Recognition of a B box-type domain protein by a nanobody

A leucine in a helix, with an isoleucine one turn away, marked the site examined on the target, a B box-type domain-containing protein from Thermoprotei. The binder was a nanobody with three variable loops, CDR1 to CDR3. Every structure and binding outcome described here came from computation rather than experiment.

Target sequence: MYCEICGKKIRKVKRCKMCGRIVCESDFDEIKKICKICSLTLCELCEKQLAIGYCQRCEKLVCEDCSVKINAGYLCKNCYAYLER

Starting nanobody: QVQLVESGGGLVQPGGSLRLSCVASGFTYEPGYVTVYGWFRQAPGKEREGLSLITGERRPRTSYSDSVKGRFTISRDNAKNTVYLQMNSLKPEDTAVYYCVAFRVPGIDLYSYWGQGTQVTVSS

Predicted starting complex, target first:
């Protein structure tokens, strides 16, 4: 069985709760129970969904539910609400 | 076509420093993708070891393995499409081929791209 992140052969698999990838221990975040790729790419507003990009104004990683699409990319919902005032 | 090209390896004495560079090309921005860059290494006869990961265009999030935390620093220069690994306080056990890697994360899928590697040798 091979780690889906680094490709090395593994004996004790870890399964990411978020993406379902089979990974080795060194590519797994034991605190969050998700792979390190998912751990680093979580939405900075909710910490529950994977980011799809960055807010153009505040530069936070944002998921689809926490963002609004604009011509140049995304705004997080906080920045969008601020600019609509 | 995605390419990653490492440079900056070489011979260094214990306690010394090196800075590795990785120039990335062929990556186009697409809404719905986040790219994670990283450094891995492999010493002769040993398994590949993950060292550090970095995300973010201008506000990077980073991760380090315990073996290099405090000694190695990952960074990016987005204008040059370059990822760096600053390696300080080098030890003989850091001797390995160092690989740059890029992961593209479109939701639950993962695509990985690996460089050719650069040799680092720490010896007195």
């Amino acid at each position: 069985m091979y780690c889906e992140i680094c490709g090395k052969k593994i004996r004790k698999v870890k399964r990411c709760k978020m993406c379902g990838r089979i990974v080795c221990e060194s590519d797994f975040d034991e605190i969050k129970k998700i792979c390190k790729i998912c751990s680093l790419t979580l939405c900075e507003l909710c910490e529950k969904q994977l980011a799809i990009g960055y807010c153009q104004r505040c530069e936070k990683l944002v998921c689809e539910d926490c963002s609004v699409k604009i011509n140049a990319g995304y705004l997080c919902k906080n920045c969008y609400a601020y600019l609509e005032r | 076509q995605v390419q990653l090209v490492e440079s900056g390896g070489g011979l260094v004495q214990p306690g010394g420093s090196l800075r590795l560079s990785c120039v990335a090309s062929g990556f186009t921005y697409e809404p719905g993708y986040v790219t994670v860059y990283g450094w891995f290494r492999q010493a002769p006869g040993k398994e590949r070891e993950g060292l550090s990961l970095i995300t973010g265009e201008r506000r990077p999030r980073t991760s380090y393995s315990d073996s290099v935390k405090g000694r190695f620093t990952i960074s990016r220069d987005n204008a040059k499409n370059t990822v760096y690994l600053q390696m300080n306080s080098l030890k003989p056990e850091d001797t390995a081929v160092y690989y740059c890697v890029a992961f593209r994360v479109p939701g639950i899928d993962l695509y990985s791209y690996w460089g050719q590697g650069t040799q680092v040798t720490v010896s007195s």

Numbering runs sequentially along each chain and follows no antibody scheme. Each round was compared with the parent sequence, the best design up to that point, and mutations were carried forward only where stated.

Round 1 changed Gly56 to Val and Arg61 to Val in CDR2. The glycine backbone had hydrogen-bonded to target Tyr54, while the arginine had lain against target Leu40, Glu44 and Leu61 and bonded to the backbone of Leu40 and Leu42. Predicted affinity decreased. Val56 only grazed the tyrosine, and Val61 kept just the packing on target Leu40 and Leu61. The lost hydrogen bonds probably mattered, though neither mutation was tested alone.

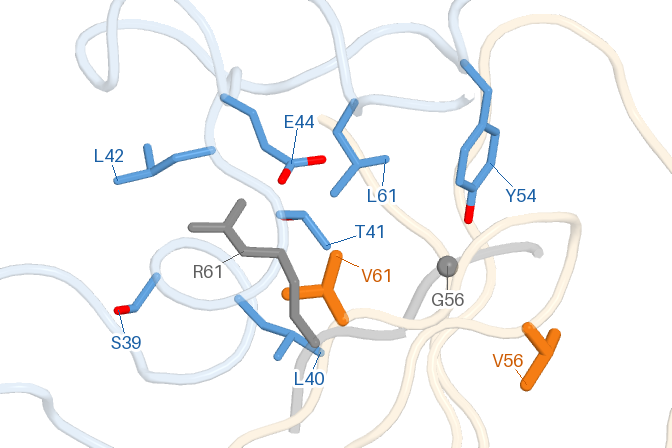
Gly56 to Val and Arg61 to Val, with old side chains gray, new ones orange and target residues, including Leu40, Tyr54 and Leu61, blue. Each close-up shows one of several predicted models, with close polar atoms joined by dashes; a bond that most other predictions lack is treated as absent in the text.

Round 2 combined Val36 to Asn in CDR1 with Thr62 to Arg in CDR2. The valine had rested on target Ile37, and the threonine had brushed target Leu40. The modelled interface deteriorated. Neither new residue held a steady contact, and CDR3 lost packing on target Ile5, Cys19 and Ile37. A polar amide was plausibly a poor partner for the isoleucine, although Arg62 may have contributed.

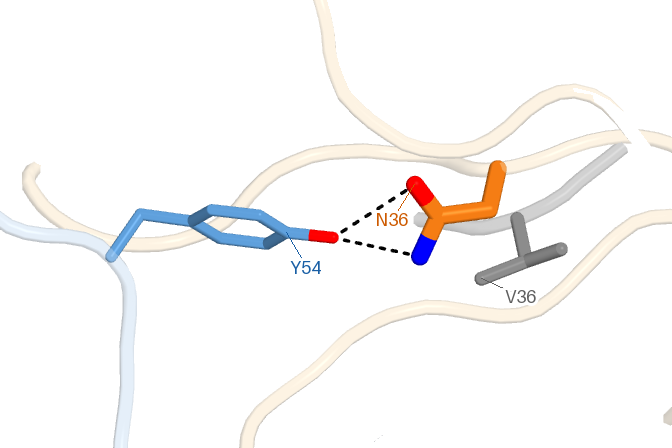
Val36 to Asn with target Tyr54, the old binder overlaid on the new pose.

In round 3, Val34 to Ala in CDR1 accompanied Thr55 to Ser in CDR2. The valine had nestled among target Thr41, Ala51, Ile52 and Leu61, and the threonine had touched target Leu40. The pair was predicted to be harmful. Ala34 scarcely reached the target, whereas Ser55 still touched the leucine and hydrogen-bonded to its backbone. An underfilled hydrophobic patch seemed the likelier cause, but the two effects were not separated.

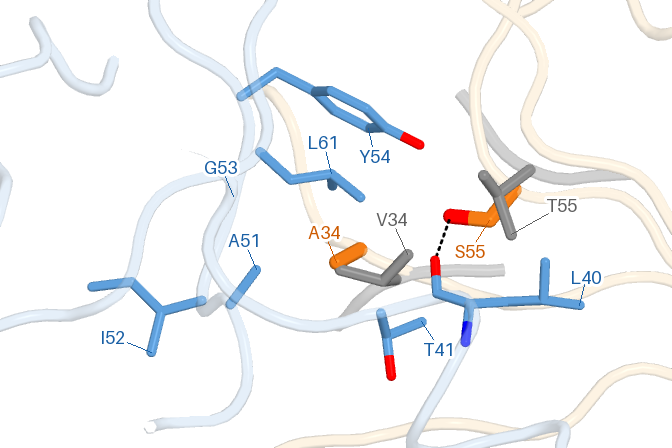
Val34 to Ala and Thr55 to Ser with target Leu40, Thr41, Ile52 and Leu61.

Round 4 changed binder Val36 to Ala and Thr62 to Gln, again replacing the neighbours of target Ile37 and Leu40. This variant was predicted to bind more weakly. Ala36 lost the isoleucine contact, while Gln62 remained marginal. Together with round 2, this suggested that position 36 needed nonpolar bulk, although position 62 changed both times.

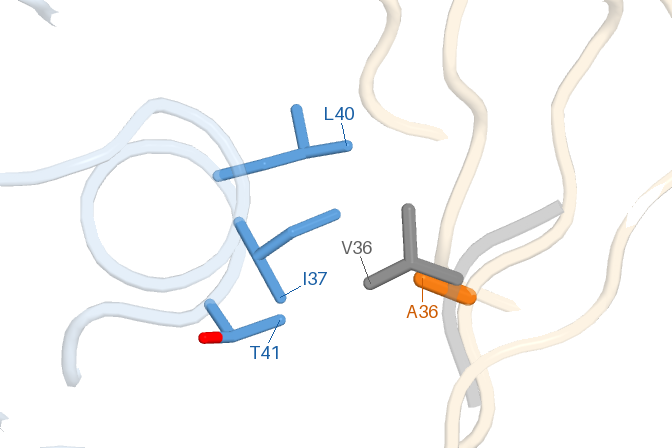
Val36 to Ala with target Ile37, Leu40 and Thr41.

Round 5 paired Gly32 to Trp in CDR1 with Leu110 to Gln in CDR3. The glycine had formed a backbone-to-backbone hydrogen bond with target Ile52, and the leucine had lain against target Arg21 and Ile37. Predicted affinity was about the same. Trp32 exchanged that bond for packing on target Lys69, Gly73 and Tyr74, while Gln110 only skimmed target Cys19 and Arg21. Gains and losses may have cancelled.

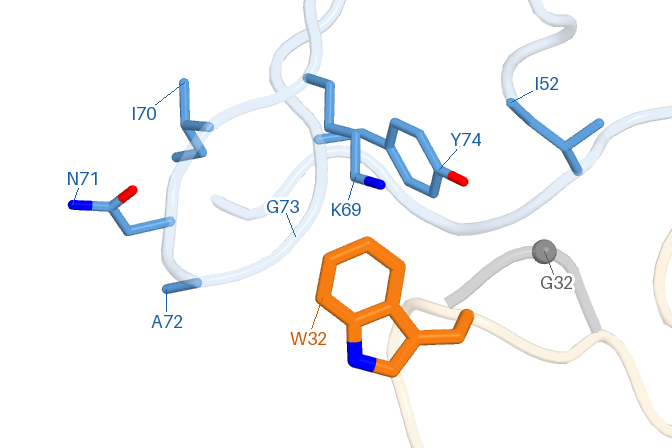
Gly32 to Trp with target Ile52, Lys69, Gly73 and Tyr74, the old binder overlaid on the new pose.

Round 6 changed binder Thr55 to Val, at its contact with target Leu40. The modelled interface improved, and Val55 entered the parent sequence. It touched both Leu40 and Leu61 of the target, while binder Leu53, Val105 and Pro106 gained contacts with target Ile37, Thr41 and Leu50, respectively. Valine has nearly the shape of threonine, with a methyl in place of the hydroxyl, which probably suited these nonpolar neighbours.

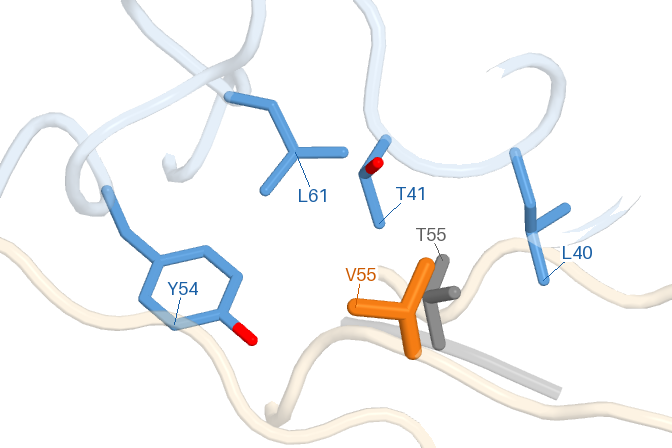
Thr55 to Val with target Leu40, Thr41, Tyr54 and Leu61.

In round 7 the binder mutation was Leu110 to Ile, at a residue leaning on target Arg21. It was predicted to be harmless, with no clear benefit. Isoleucine kept the same contact, suggesting that the branching of this side chain mattered little.

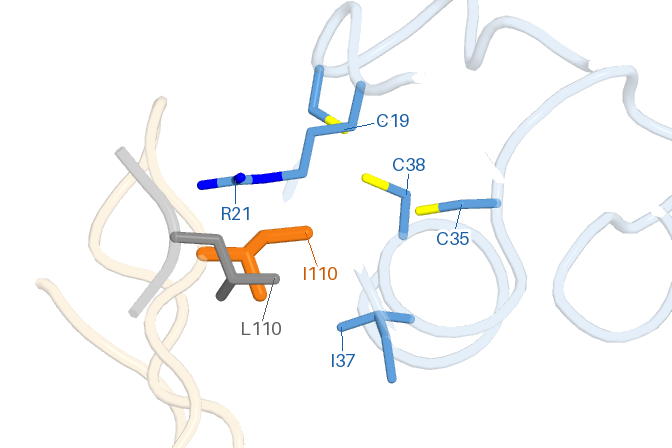
Leu110 to Ile with target Cys19, Arg21 and Ile37.

Round 8 changed Gly107 to Leu in CDR3, where the glycine backbone had hydrogen-bonded to target Arg21. Predicted affinity held level. Leu107 found no stable partner, so the lost bond was apparently dispensable.

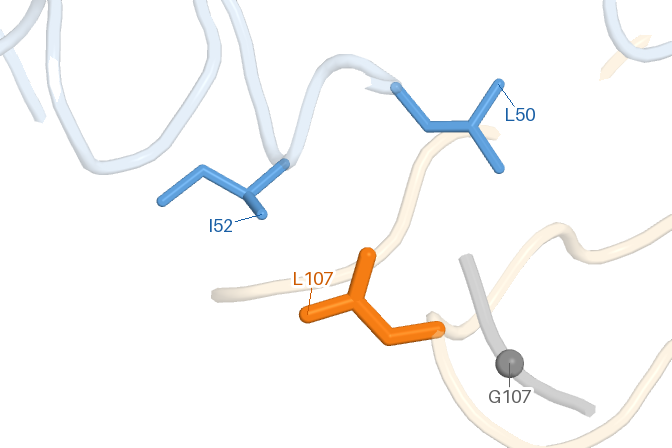
Gly107 to Leu with target Leu50 and Ile52.

Round 9 took binder Ile108 to Gly, removing a side chain that had no persistent target contact in this parent. The modelled interface neither improved nor deteriorated. The Gly108 backbone bonded to target Arg21, and the missing bulk seemed to cost little.

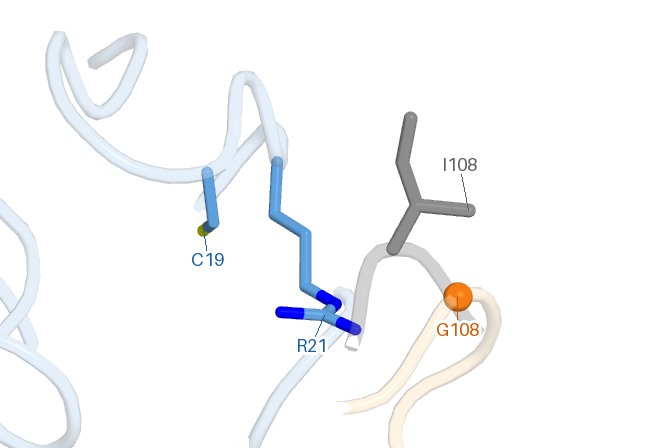
Ile108 to Gly with target Cys19 and Arg21.

Round 10 changed Arg58 to Asn in CDR2. The arginine had held target Glu59 through packing, a backbone hydrogen bond and a salt bridge. The mutation was predicted to be neutral. Asn58 retained the packing and backbone bond, and a new hydrogen bond to the glutamate perhaps compensated for the salt bridge.

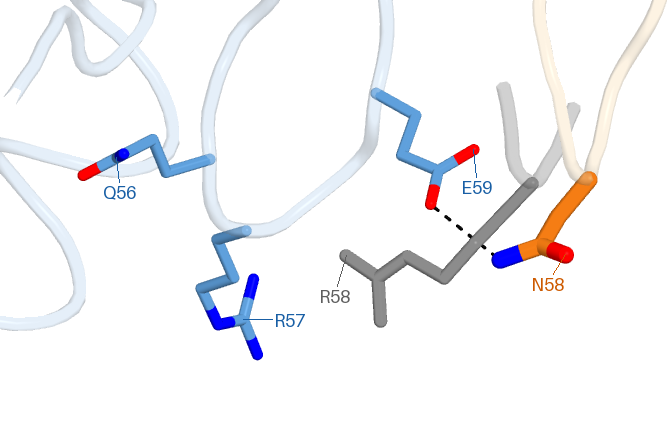
Arg58 to Asn with target Gln56, Arg57 and Glu59.

Round 11 reversed a binder charge with Glu57 to Lys, at a residue close to the similarly charged target Glu59. Predicted affinity hardly moved. Lys57 lay against target Tyr54 and Glu59, but binder Arg59 lost its salt bridge to target Glu44 and its backbone bond to target Glu59. Those losses may have offset any relief from repulsion.

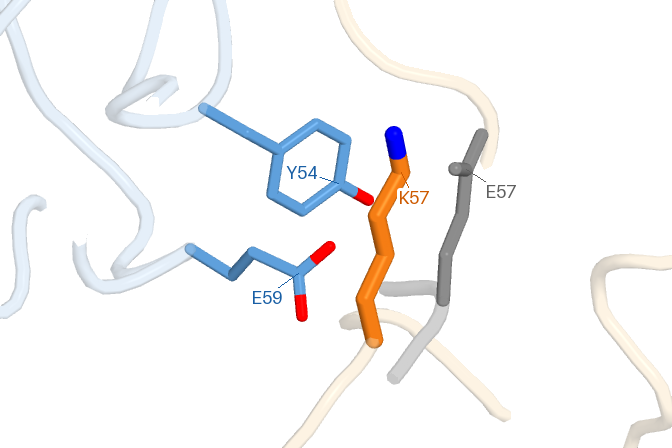
Glu57 to Lys with target Tyr54 and Glu59.

Round 12 changed binder Leu110 to Tyr, at the contact with target Arg21. The variant was predicted to bind about as tightly as its parent. Tyr110 touched target Arg21 and Ile37 and made a backbone hydrogen bond to the arginine. The contacts did not explain why these additions brought no gain.

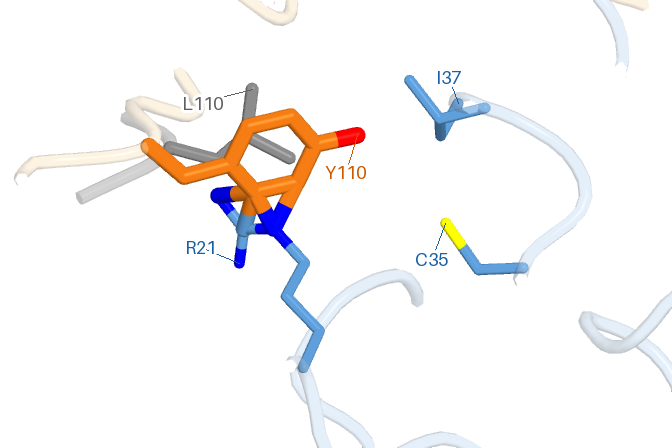
Leu110 to Tyr with target Arg21, Cys35 and Ile37.

In round 13, binder Glu57 to Arg again replaced the acid beside target Glu59. The modelled interface was of similar quality. Arg57 rested on target Tyr54 and Glu59, and binder Arg59 lost the same bonds as in round 11, suggesting the same trade.

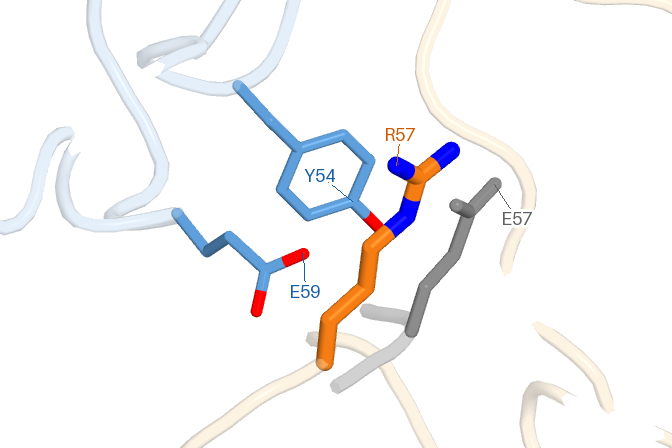
Glu57 to Arg with target Tyr54 and Glu59.

Round 14 changed Pro106 to Phe in CDR3, where the proline had touched target Leu50. Predicted affinity increased, and Phe106 was carried forward. The new ring had no steady target contact, so direct packing did not explain the result. Elsewhere, binder Arg58 gained a bond to the backbone of target Arg57 and binder Ile108 reached target Cys19, while some CDR2 contacts lapsed. Removing proline's backbone constraint may have let the loop settle differently.

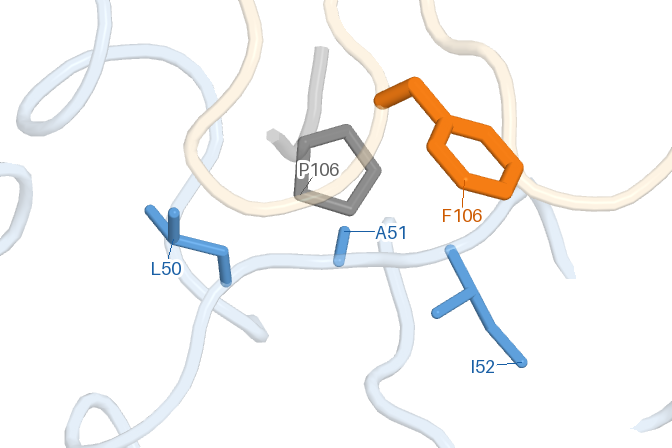
Pro106 to Phe with target Leu50, Ala51 and Ile52.

Round 15 combined Gly107 to Leu with Ile108 to Pro in CDR3. The glycine had been grazing target Leu50, while the isoleucine had touched target Cys19 and made a backbone bond to target Arg21. The pair was predicted to be helpful, and both joined the parent sequence. Leu107 packed against target Leu50, and Pro108 preserved the backbone bond. Since Leu107 alone had been neutral in round 8, its new contact may have depended on a loop shaped by Phe106, Pro108 or both.

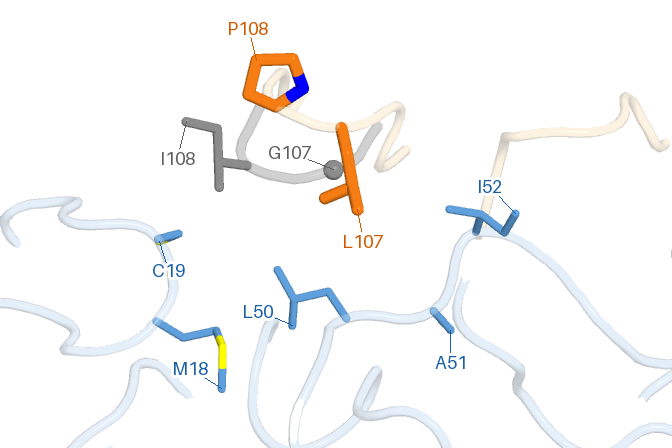
Gly107 to Leu and Ile108 to Pro with target Cys19, Leu50 and Ile52.

Round 16 changed binder Glu57 to Asp, shortening the acid near target Glu59. Predicted affinity was essentially unchanged. Asp57 remained near the glutamate, so any repulsion presumably persisted.

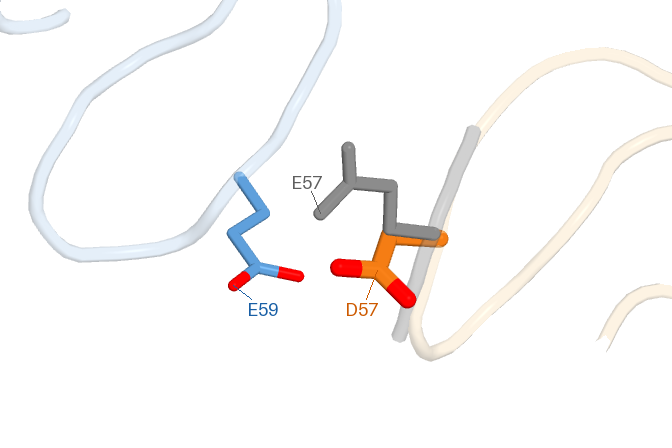
Glu57 to Asp with target Glu59.

Round 17 introduced Tyr29 to Trp in CDR1 and Leu107 to Thr in CDR3. The tyrosine had lightly touched target Ala72, Gly73 and Tyr74, and the leucine had lain against target Leu50. The modelled interface deteriorated. Trp29 brushed only the alanine, while Thr107 still met target Leu50. A smaller, more polar residue may have covered that leucine less well, but the tryptophan could also have been responsible.

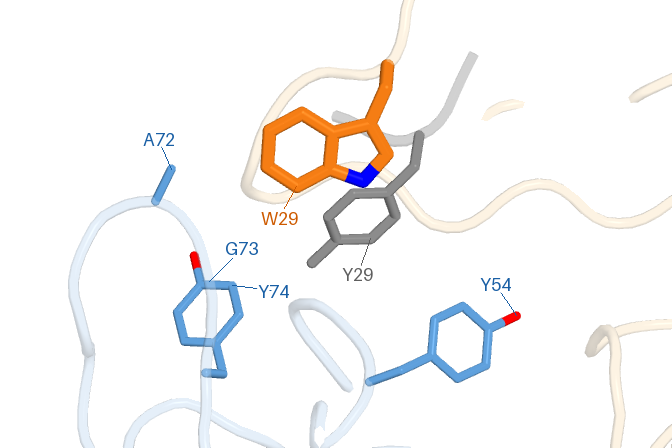
Tyr29 to Trp with target Ala72, Gly73 and Tyr74.

Round 18 changed Arg59 to Trp in CDR2. The arginine had made a salt bridge to target Glu44 and a backbone bond to target Glu59, while sitting near the positive target Lys60. The mutation was predicted to be harmless. Trp59 merely grazed target Cys58, but binder Val55 and Ser63 gained packing on target Leu61 and Leu40, respectively. That packing and reduced repulsion may have balanced the lost bonds.

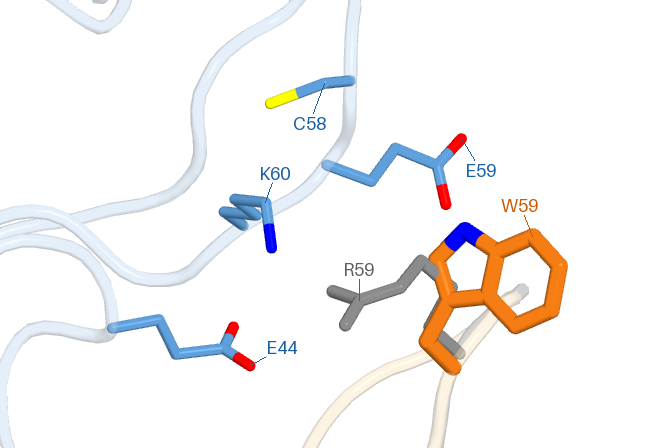
Arg59 to Trp with target Glu44, Cys58, Glu59 and Lys60.

The best design was that of round 15, carrying Thr55 to Val, Pro106 to Phe, Gly107 to Leu and Ile108 to Pro. Its interface was modelled with confidence, and it was predicted to bind far more tightly than the starting nanobody.

Final sequence: QVQLVESGGGLVQPGGSLRLSCVASGFTYEPGYVTVYGWFRQAPGKEREGLSLIVGERRPRTSYSDSVKGRFTISRDNAKNTVYLQMNSLKPEDTAVYYCVAFRVFLPDLYSYWGQGTQVTVSS

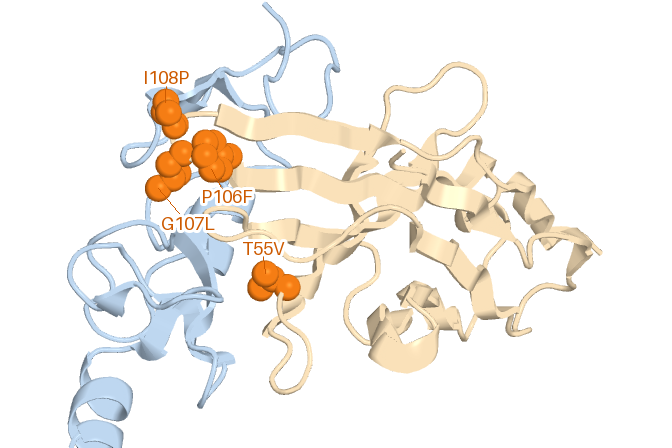
The final complex, with the target pale blue, the binder pale orange and side chains that differ from the start as orange spheres.

Overall, the predictions favored nonpolar cover for the target's aliphatic residues: binder Val34 against target Ile52 and Leu61, binder Val36 and Phe103 against target Ile37, and binder Leu53 and Val55 against target Leu40. In CDR3 they favored Leu107 on target Leu50, flanked by Phe106 and Pro108. Around this core, the backbones of binder Gly32, Gly56 and Pro108 bonded to target Ile52, Tyr54 and Arg21, respectively, and the long side chain of binder Arg61 spanned target Leu40, Glu44 and Leu61.

The predictions were largely indifferent to the charge changes tried at binder positions 57 to 59 and to the substitutions at 110. They disfavored variants with smaller or polar residues at binder positions 34, 36 or 107, and the variant with valines at 56 and 61, although each of these cautions rested on paired mutations.